The target is a protein from Rhodobacterales that contains a glyoxalase/fosfomycin resistance/dioxygenase domain. The site is a patch of beta strands, together with a neighboring loop and the tail of the chain.

Target sequence: MNPTPYLTFQGNCAEALAFYADVFGGRIDMMSKASEMPPDALPGPLPEEKKDWIMHGGIVFDDGALFGSDDIMGGTPPMQGVSIHMDFDTAAEGAAAFERLAEGGEVQMPYQATFWSPGFGTLRDRFGINWMISTNEPLPEA

The starting binder, an 82-residue helical minibinder: SLWKELSEEERELIRKSLNKNIERYREFFAKNGVLTPEQLERVREMLDRGEDPEEFLAEHLPPEVFASFLMSLRRMIERRRQ

Co-folded model of the target and the binder:
């Protein structure tokens, strides 16, 4: 049994989930716009500027999924006290993903080697999601 | 602690591996590591003496960085037990 993160965005859910599918090698599973819902399925009258906001979206990988929506009602605070951990087969793959996720975001710890791992770093991306990026690649043997 | 669960043979092999990485990249880790040069040397000395570095690392590393150490240590153990 694996937990599935449910992410809240502020109008860019579709862009974010498509981006994550591309970075992590997944695919879009569902993407439902607010304007495509029956009126009685909405929390209230839909402003024109939110017509393309996402009521429910999801991407899937071989062994996991990420779901999310845009905060149509408003008032959802920024993500705090949570990070999503993604582990890559090689340090090079982890570094490439880290660089893409960091574009327009904030690097908290640069992706770098330590004496126990060839790659680890943390960041908050431009969509407000906190990531921990690691690799299961072993350190070189002597 | 994970270190205390190891056999003496397992501790020796992991200690040598970690020490080799510290020595191989000494200048890099002294400039770019999450530990100060003094803290890094302290860890190297602990490993040389066969001491458990886990509590020292937990005290001086950010929580997420320490988690990455524990994940890597577990992987090193699993590889050696195969």

Its helix 1 lies against the target loop carrying F115 and W116, while helix 4 reaches the strands at H85, D87 and F120. Every residue mentioned with a number above 82 belongs to the target. All structures and binding effects here are computed, and it would take experiments to confirm them. Each design mutates the best binder so far, the incumbent, and replaces it only if predicted to do better.

The first design, E64S, shortens a helix 4 glutamate that rests on the target's F120 and M132. It is expected to leave binding about as it is. Serine reaches both residues too, so the long acidic side chain seems dispensable here.

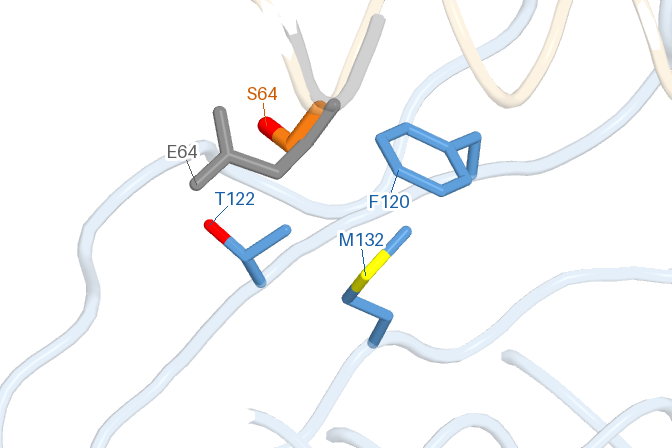
E64S, with the old side chain in gray, the new one in orange, and target residues F120, T122 and M132 in blue. In every panel, a dashed line is a polar contact in that particular model; the text counts only contacts that most of the models share.

S72W replaces a helix 4 serine that sits against the target's W116 and hydrogen bonds to its backbone. This binder is predicted to be looser than the incumbent. Tryptophan still touches W116 but loses the bond, and the binder's R75 and R79 lose contacts with the target's tail. Its bulk probably disturbs how the helix sits.

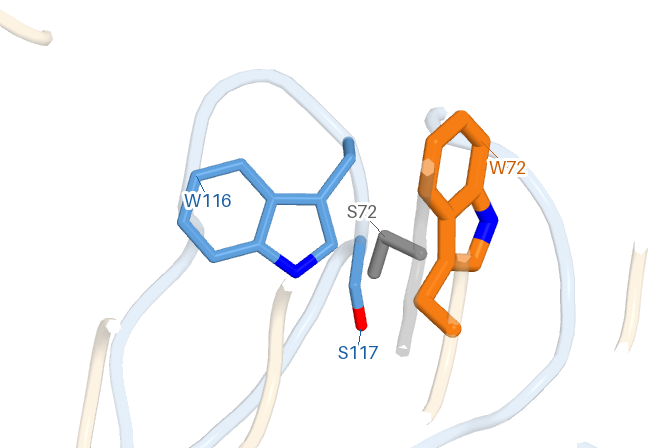
S72W beside target residues W116 and S117.

Next come F28L and A30S in helix 1, with V34I in the following loop. F28 grazes the target's A113, V34 grazes M109, and A30 has no lasting contact. With all three, predicted affinity rises, and this becomes the incumbent. Only I34 makes steady contact, settling against M109. Its extra carbon may improve that hydrophobic fit, though the mutations cannot be credited separately.

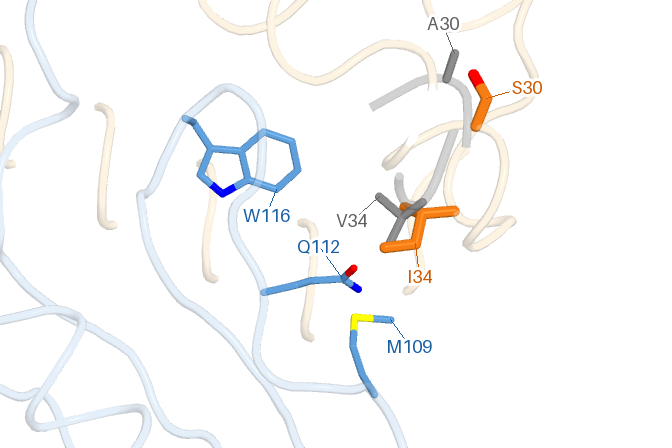
V34I and A30S, with target residues M109, Q112 and W116.

S72M puts a flexible hydrophobic side chain in place of the serine bonded to the target's W116 backbone. For this mutation, modelled binding is lower. The bond disappears, and the binder's M76 and R79 let go of the tail, again suggesting too little room for a large residue.

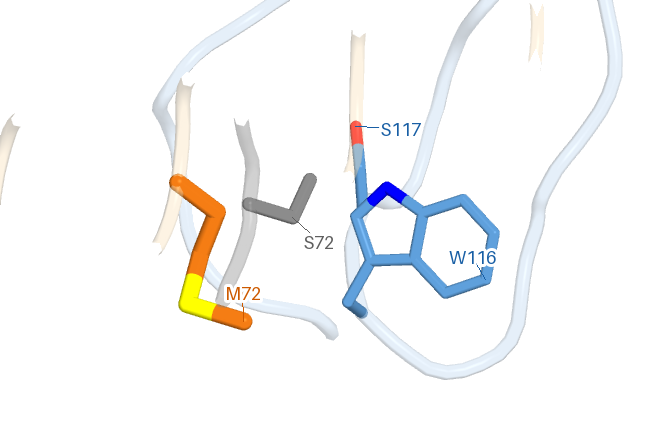
S72M beside target residues W116 and S117.

N21L, E64I and M76W change three contacts at once. In the incumbent, N21 touches the target's F115, E64 hydrogen bonds to S83 and lies against T122 and M132, and M76 meets L139. The prediction flags a large loss of affinity. No reliable bound arrangement emerges, so contacts cannot tell us which mutation is responsible.

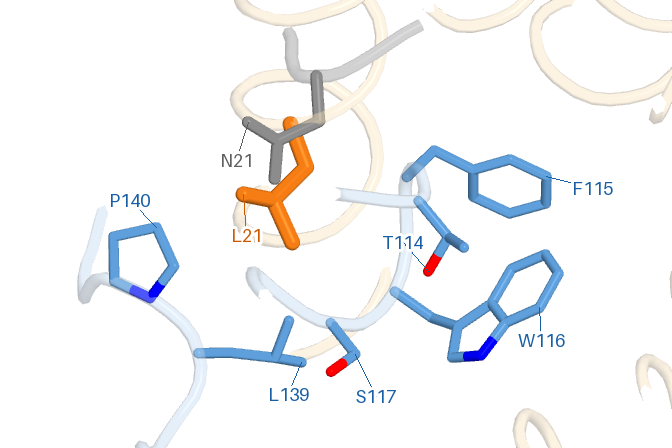
N21L, with target residues including F115, W116 and L139.

L18I, L57I and S72T each introduce a branch next to the backbone. Both leucines touch the target's F115, L18 also meets W116, and S72 bonds to the W116 backbone. The trio is expected to weaken binding greatly, and the binder can no longer be placed with confidence. Even conservative changes may upset the fit around this loop when combined.

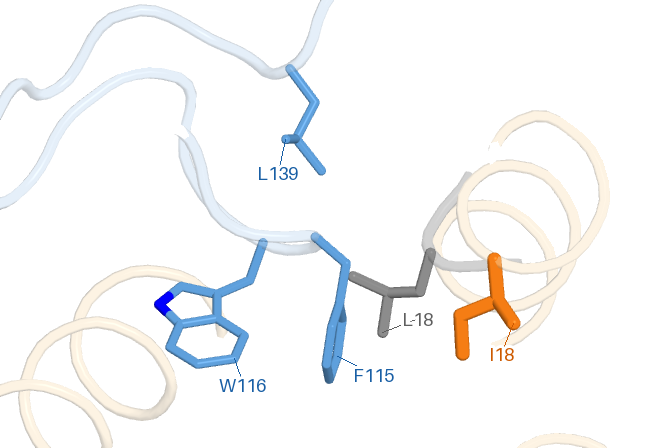
L18I laid onto the earlier design's pose, with target residues F115, W116 and L139.

R24M removes the charge from a helix 1 residue that only brushes the target's P140. The binder is predicted to be on par with the incumbent. Methionine finds A142 at the tip of the tail, a contact that apparently adds little.

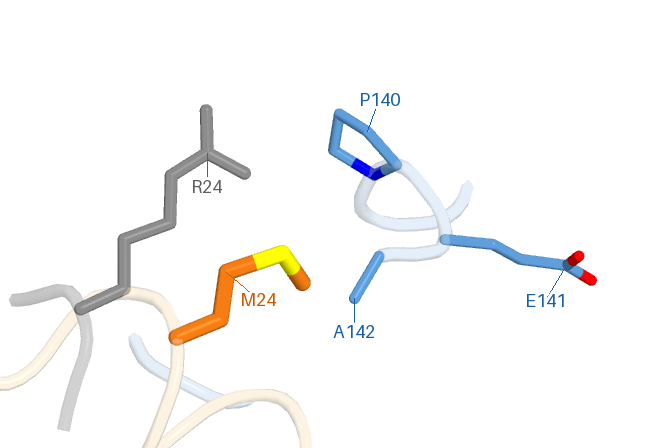
R24M near target residues P140, E141 and A142.

F69H alters a helix 4 ring that rests on the target's W116. Should the binder carry it, affinity is predicted to fall sharply. Histidine still meets W116, but contacts with M109, T135 and L139 are lost elsewhere. A smaller, more polar ring is probably a poor partner for the tryptophan.

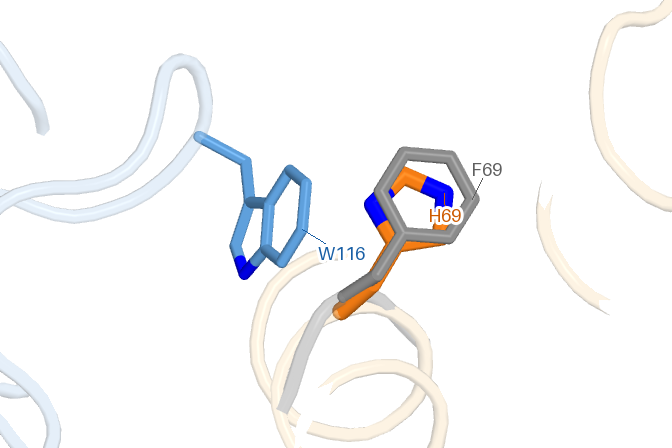
F69H beside target residue W116.

S68K replaces a helix 4 serine that hydrogen bonds to the target's W116 and touches F120. Here computed binding is lower. Lysine keeps F120 and reaches S134 and the T135 backbone, but gives up the W116 bond, while helix 1 rearranges its hold on F115. The new contacts seemingly cannot replace a small, well-placed hydroxyl.

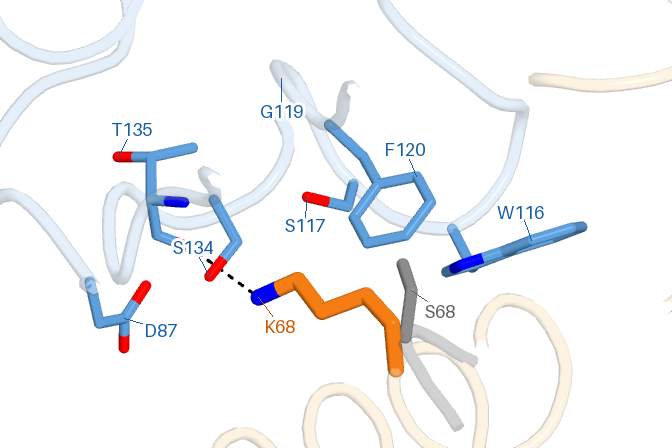
S68K among target residues including W116, F120, S134 and T135.

R24F puts an aromatic ring in place of the arginine that skims the target's P140. The prediction signals a gain in affinity, making this the incumbent. F24 itself only grazes Q112 and A113. Elsewhere on helix 1, L13 gains L139 and E141, I14 takes over from N21 and I22 against F115, and L18 leaves W116. The benefit may come from reseating the helix, but S68K produces a partly similar shift, so the contacts do not fully explain it.

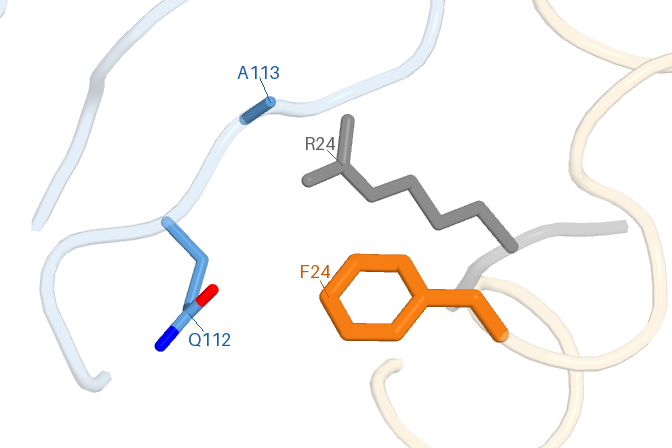
R24F, with the old binder laid onto the new pose, near target residues Q112 and A113.

S30A restores the original alanine at a helix 1 position with no regular target contact. It is expected to leave binding essentially unchanged, so S30 stays. Alanine makes no steady contact either, although the binder's R75 gains a hydrogen bond to S134. This suggests A30S contributes little to the earlier triple mutation.

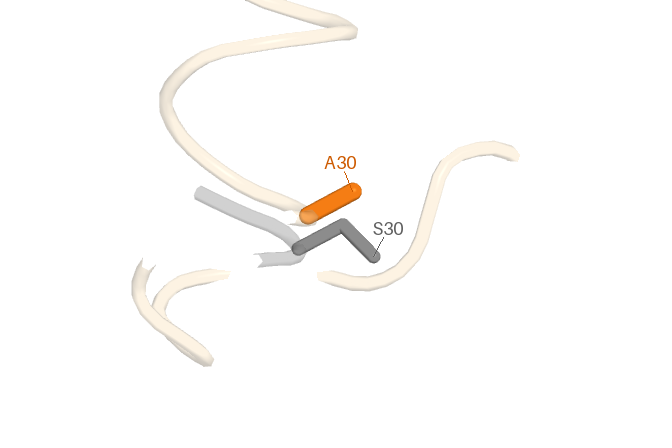
S30A, with no target residue close enough to be drawn.

K16Y, S72W and R79A arrive together. K16 touches the target's A142, S72 bonds to the W116 backbone, and R79 bonds to the N136 backbone while leaning on P138. The modelled binder is far looser than the incumbent. Y16 keeps A142, and this time W72 retains the backbone bond and spreads across the loop and tail. However, A79 loses the arginine's contacts, and the binder's M76 leaves L139. The tryptophan may be displacing useful interactions, though its share of the loss is unknown.

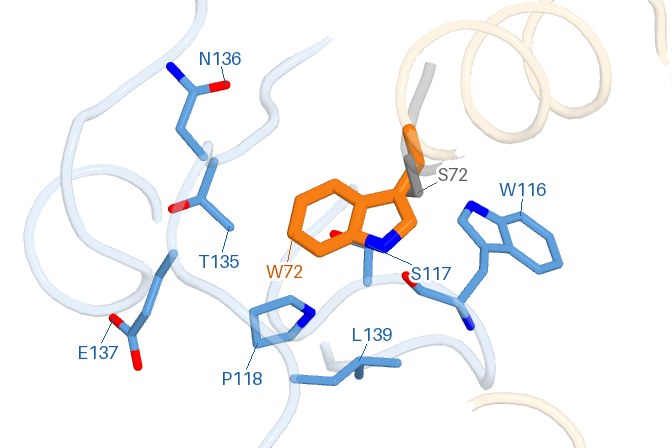
S72W among target residues including W116, S117, P118 and N136.

F69Q swaps the phenylalanine against the target's W116 for a polar amide. With this mutation, predicted affinity drops steeply, and no dependable complex is found. Taken with F69H, it suggests that W116 needs a broad hydrophobic face here.

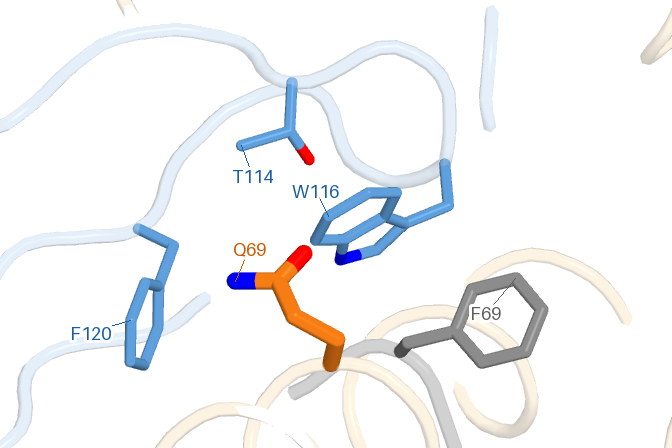
F69Q laid onto the earlier design's pose, with target residues T114, W116 and F120.

I34M changes the binder's loop residue lying against the target's M109. Computed binding is steady, and I34 stays. Methionine keeps the contact, and the binder's N32 joins it, so either hydrophobic side chain appears adequate.

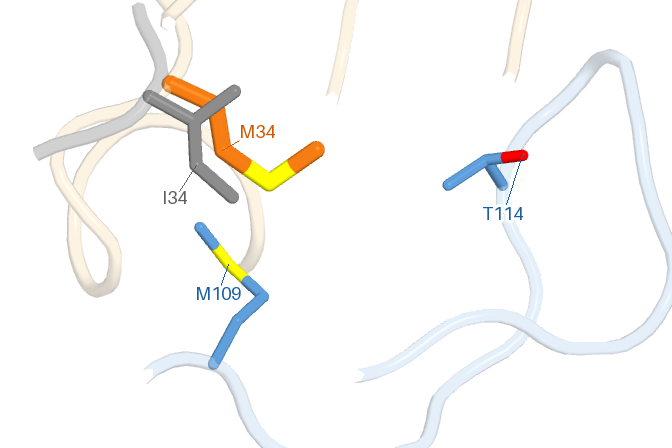
I34M near target residues M109 and T114.

The next design combines L18F, S68M and R75Y. L18 touches the target's F115, S68 bonds to W116 and touches F120, and R75 forms a salt bridge with D87 while lying against N136. The prediction points to a large affinity loss. F18 keeps F115, M68 trades the W116 bond for contact with H85 and M132, and Y75 offers D87 a neutral hydrogen bond. The binder's S17, E64 and S72 lose hydrogen bonds too, so a weakened polar network is a plausible cause.

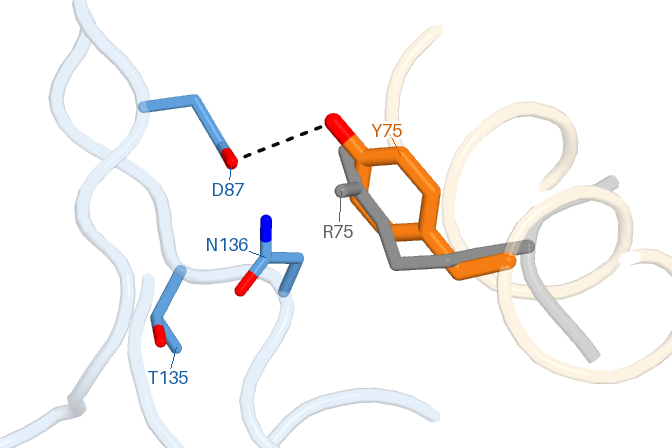
R75Y with target residues D87, T135 and N136.

L18F now appears alone, enlarging the leucine beside the target's F115. It is expected to leave binding much the same and is not kept. The ring maintains that contact, while the binder's L13 loses E141. The preceding loss therefore probably involves S68M, R75Y or the combination.

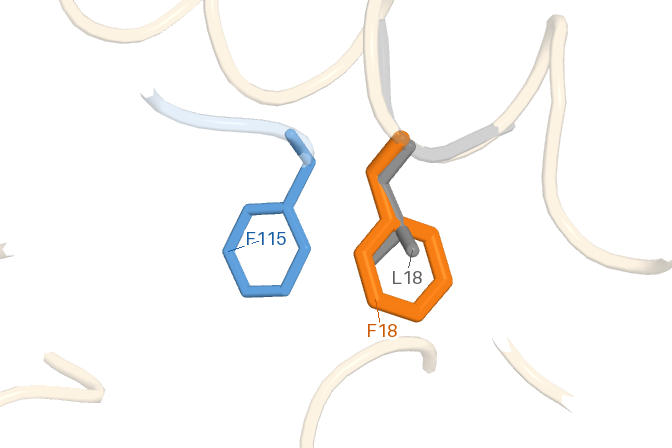
L18F beside target residue F115.

L28F returns phenylalanine to a helix 1 position where leucine now touches the target's Q112. The binder is predicted to be tighter and becomes the incumbent. The ring covers M109, P110 and Q112, whereas in the starting design it only grazed A113. The intervening mutations may have positioned it better, which makes an old substitution worth revisiting once its neighbors change.

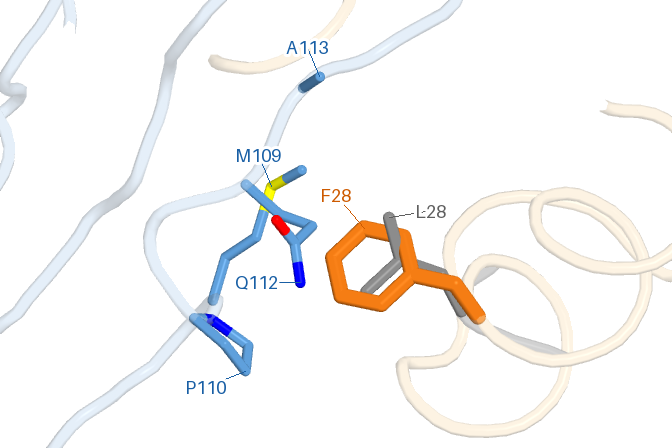
L28F with target residues M109, P110, Q112 and A113.

L18I, F28Y and S68L alter the leucine on the target's F115, the ring across M109, P110 and Q112, and the serine bonded to W116. For this set, modelled binding is much lower. I18 keeps F115, Y28 bonds to the P110 backbone but leaves M109, and L68 touches H85, F120 and M132 without bonding to W116. Every replacement tried for S68 loses that bond, making it a suspect, though it is not isolated here.

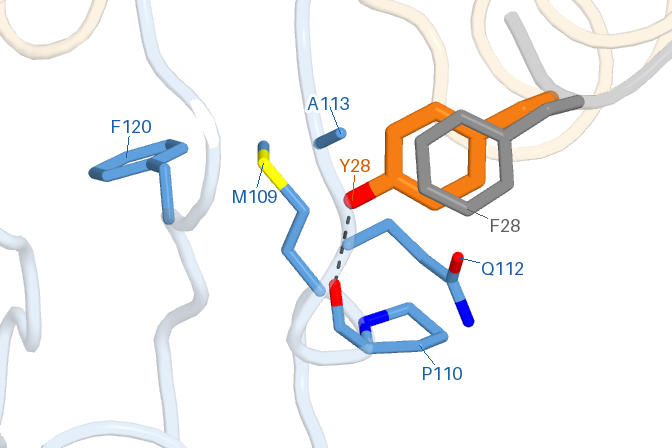
F28Y with target residues including M109, P110 and Q112.

M71P replaces a helix 4 methionine resting on the target's H85. The prediction flags a severe loss of affinity, with no trustworthy placement of the binder. Proline lacks the backbone hydrogen that helical bonding needs, so it probably distorts the helix carrying much of the interface.

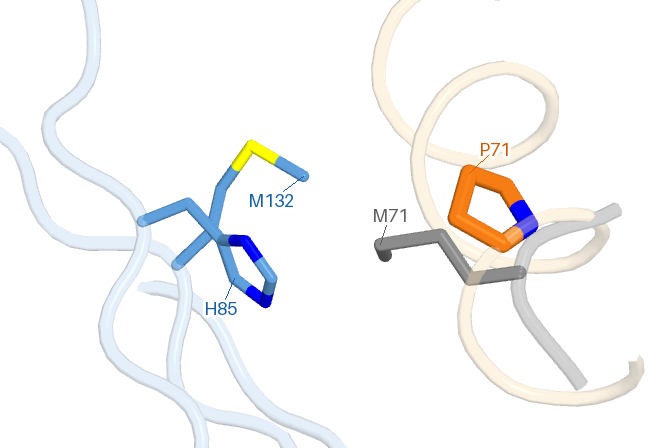
M71P laid onto the earlier design's pose, with target residues H85 and M132.

The best design overall is the incumbent produced by L28F: SLWKELSEEERELIRKSLNKNIEFYREFFSKNGILTPEQLERVREMLDRGEDPEEFLAEHLPPEVFASFLMSLRRMIERRRQ

It differs from the start by R24F, A30S and V34I, since position 28 is phenylalanine again. It is predicted to bind far better than the starting design, with a confidently modelled interface.

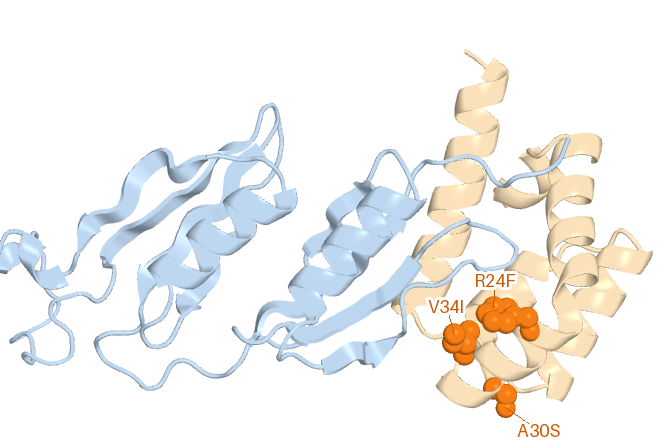
The final complex, with the target in pale blue, the binder in pale orange, and side chains that differ from the start as orange spheres.

The predictions favor a binder that surrounds the target's F115 and W116 with hydrophobic side chains. The binder's I14, L18, Y25 and F29 meet F115, while F29, L61, V65 and F69 meet W116, and position 69 fares much better with phenylalanine than with either polar replacement. Along the target's M109 to Q112 stretch, the preference is for aromatic rings at binder positions 24 and 28 and isoleucine or methionine at 34.

On helix 4, the predictions favor small serines at 68 and 72 that hydrogen bond to W116. They also support keeping R75 against the target's D87 and R79 against its tail, although those arginines are changed only alongside other residues. Positions 18, 30 and 64 each tolerate at least one alternative. The things to avoid are bulk at 68 or 72, polarity at 69, and proline within helix 4.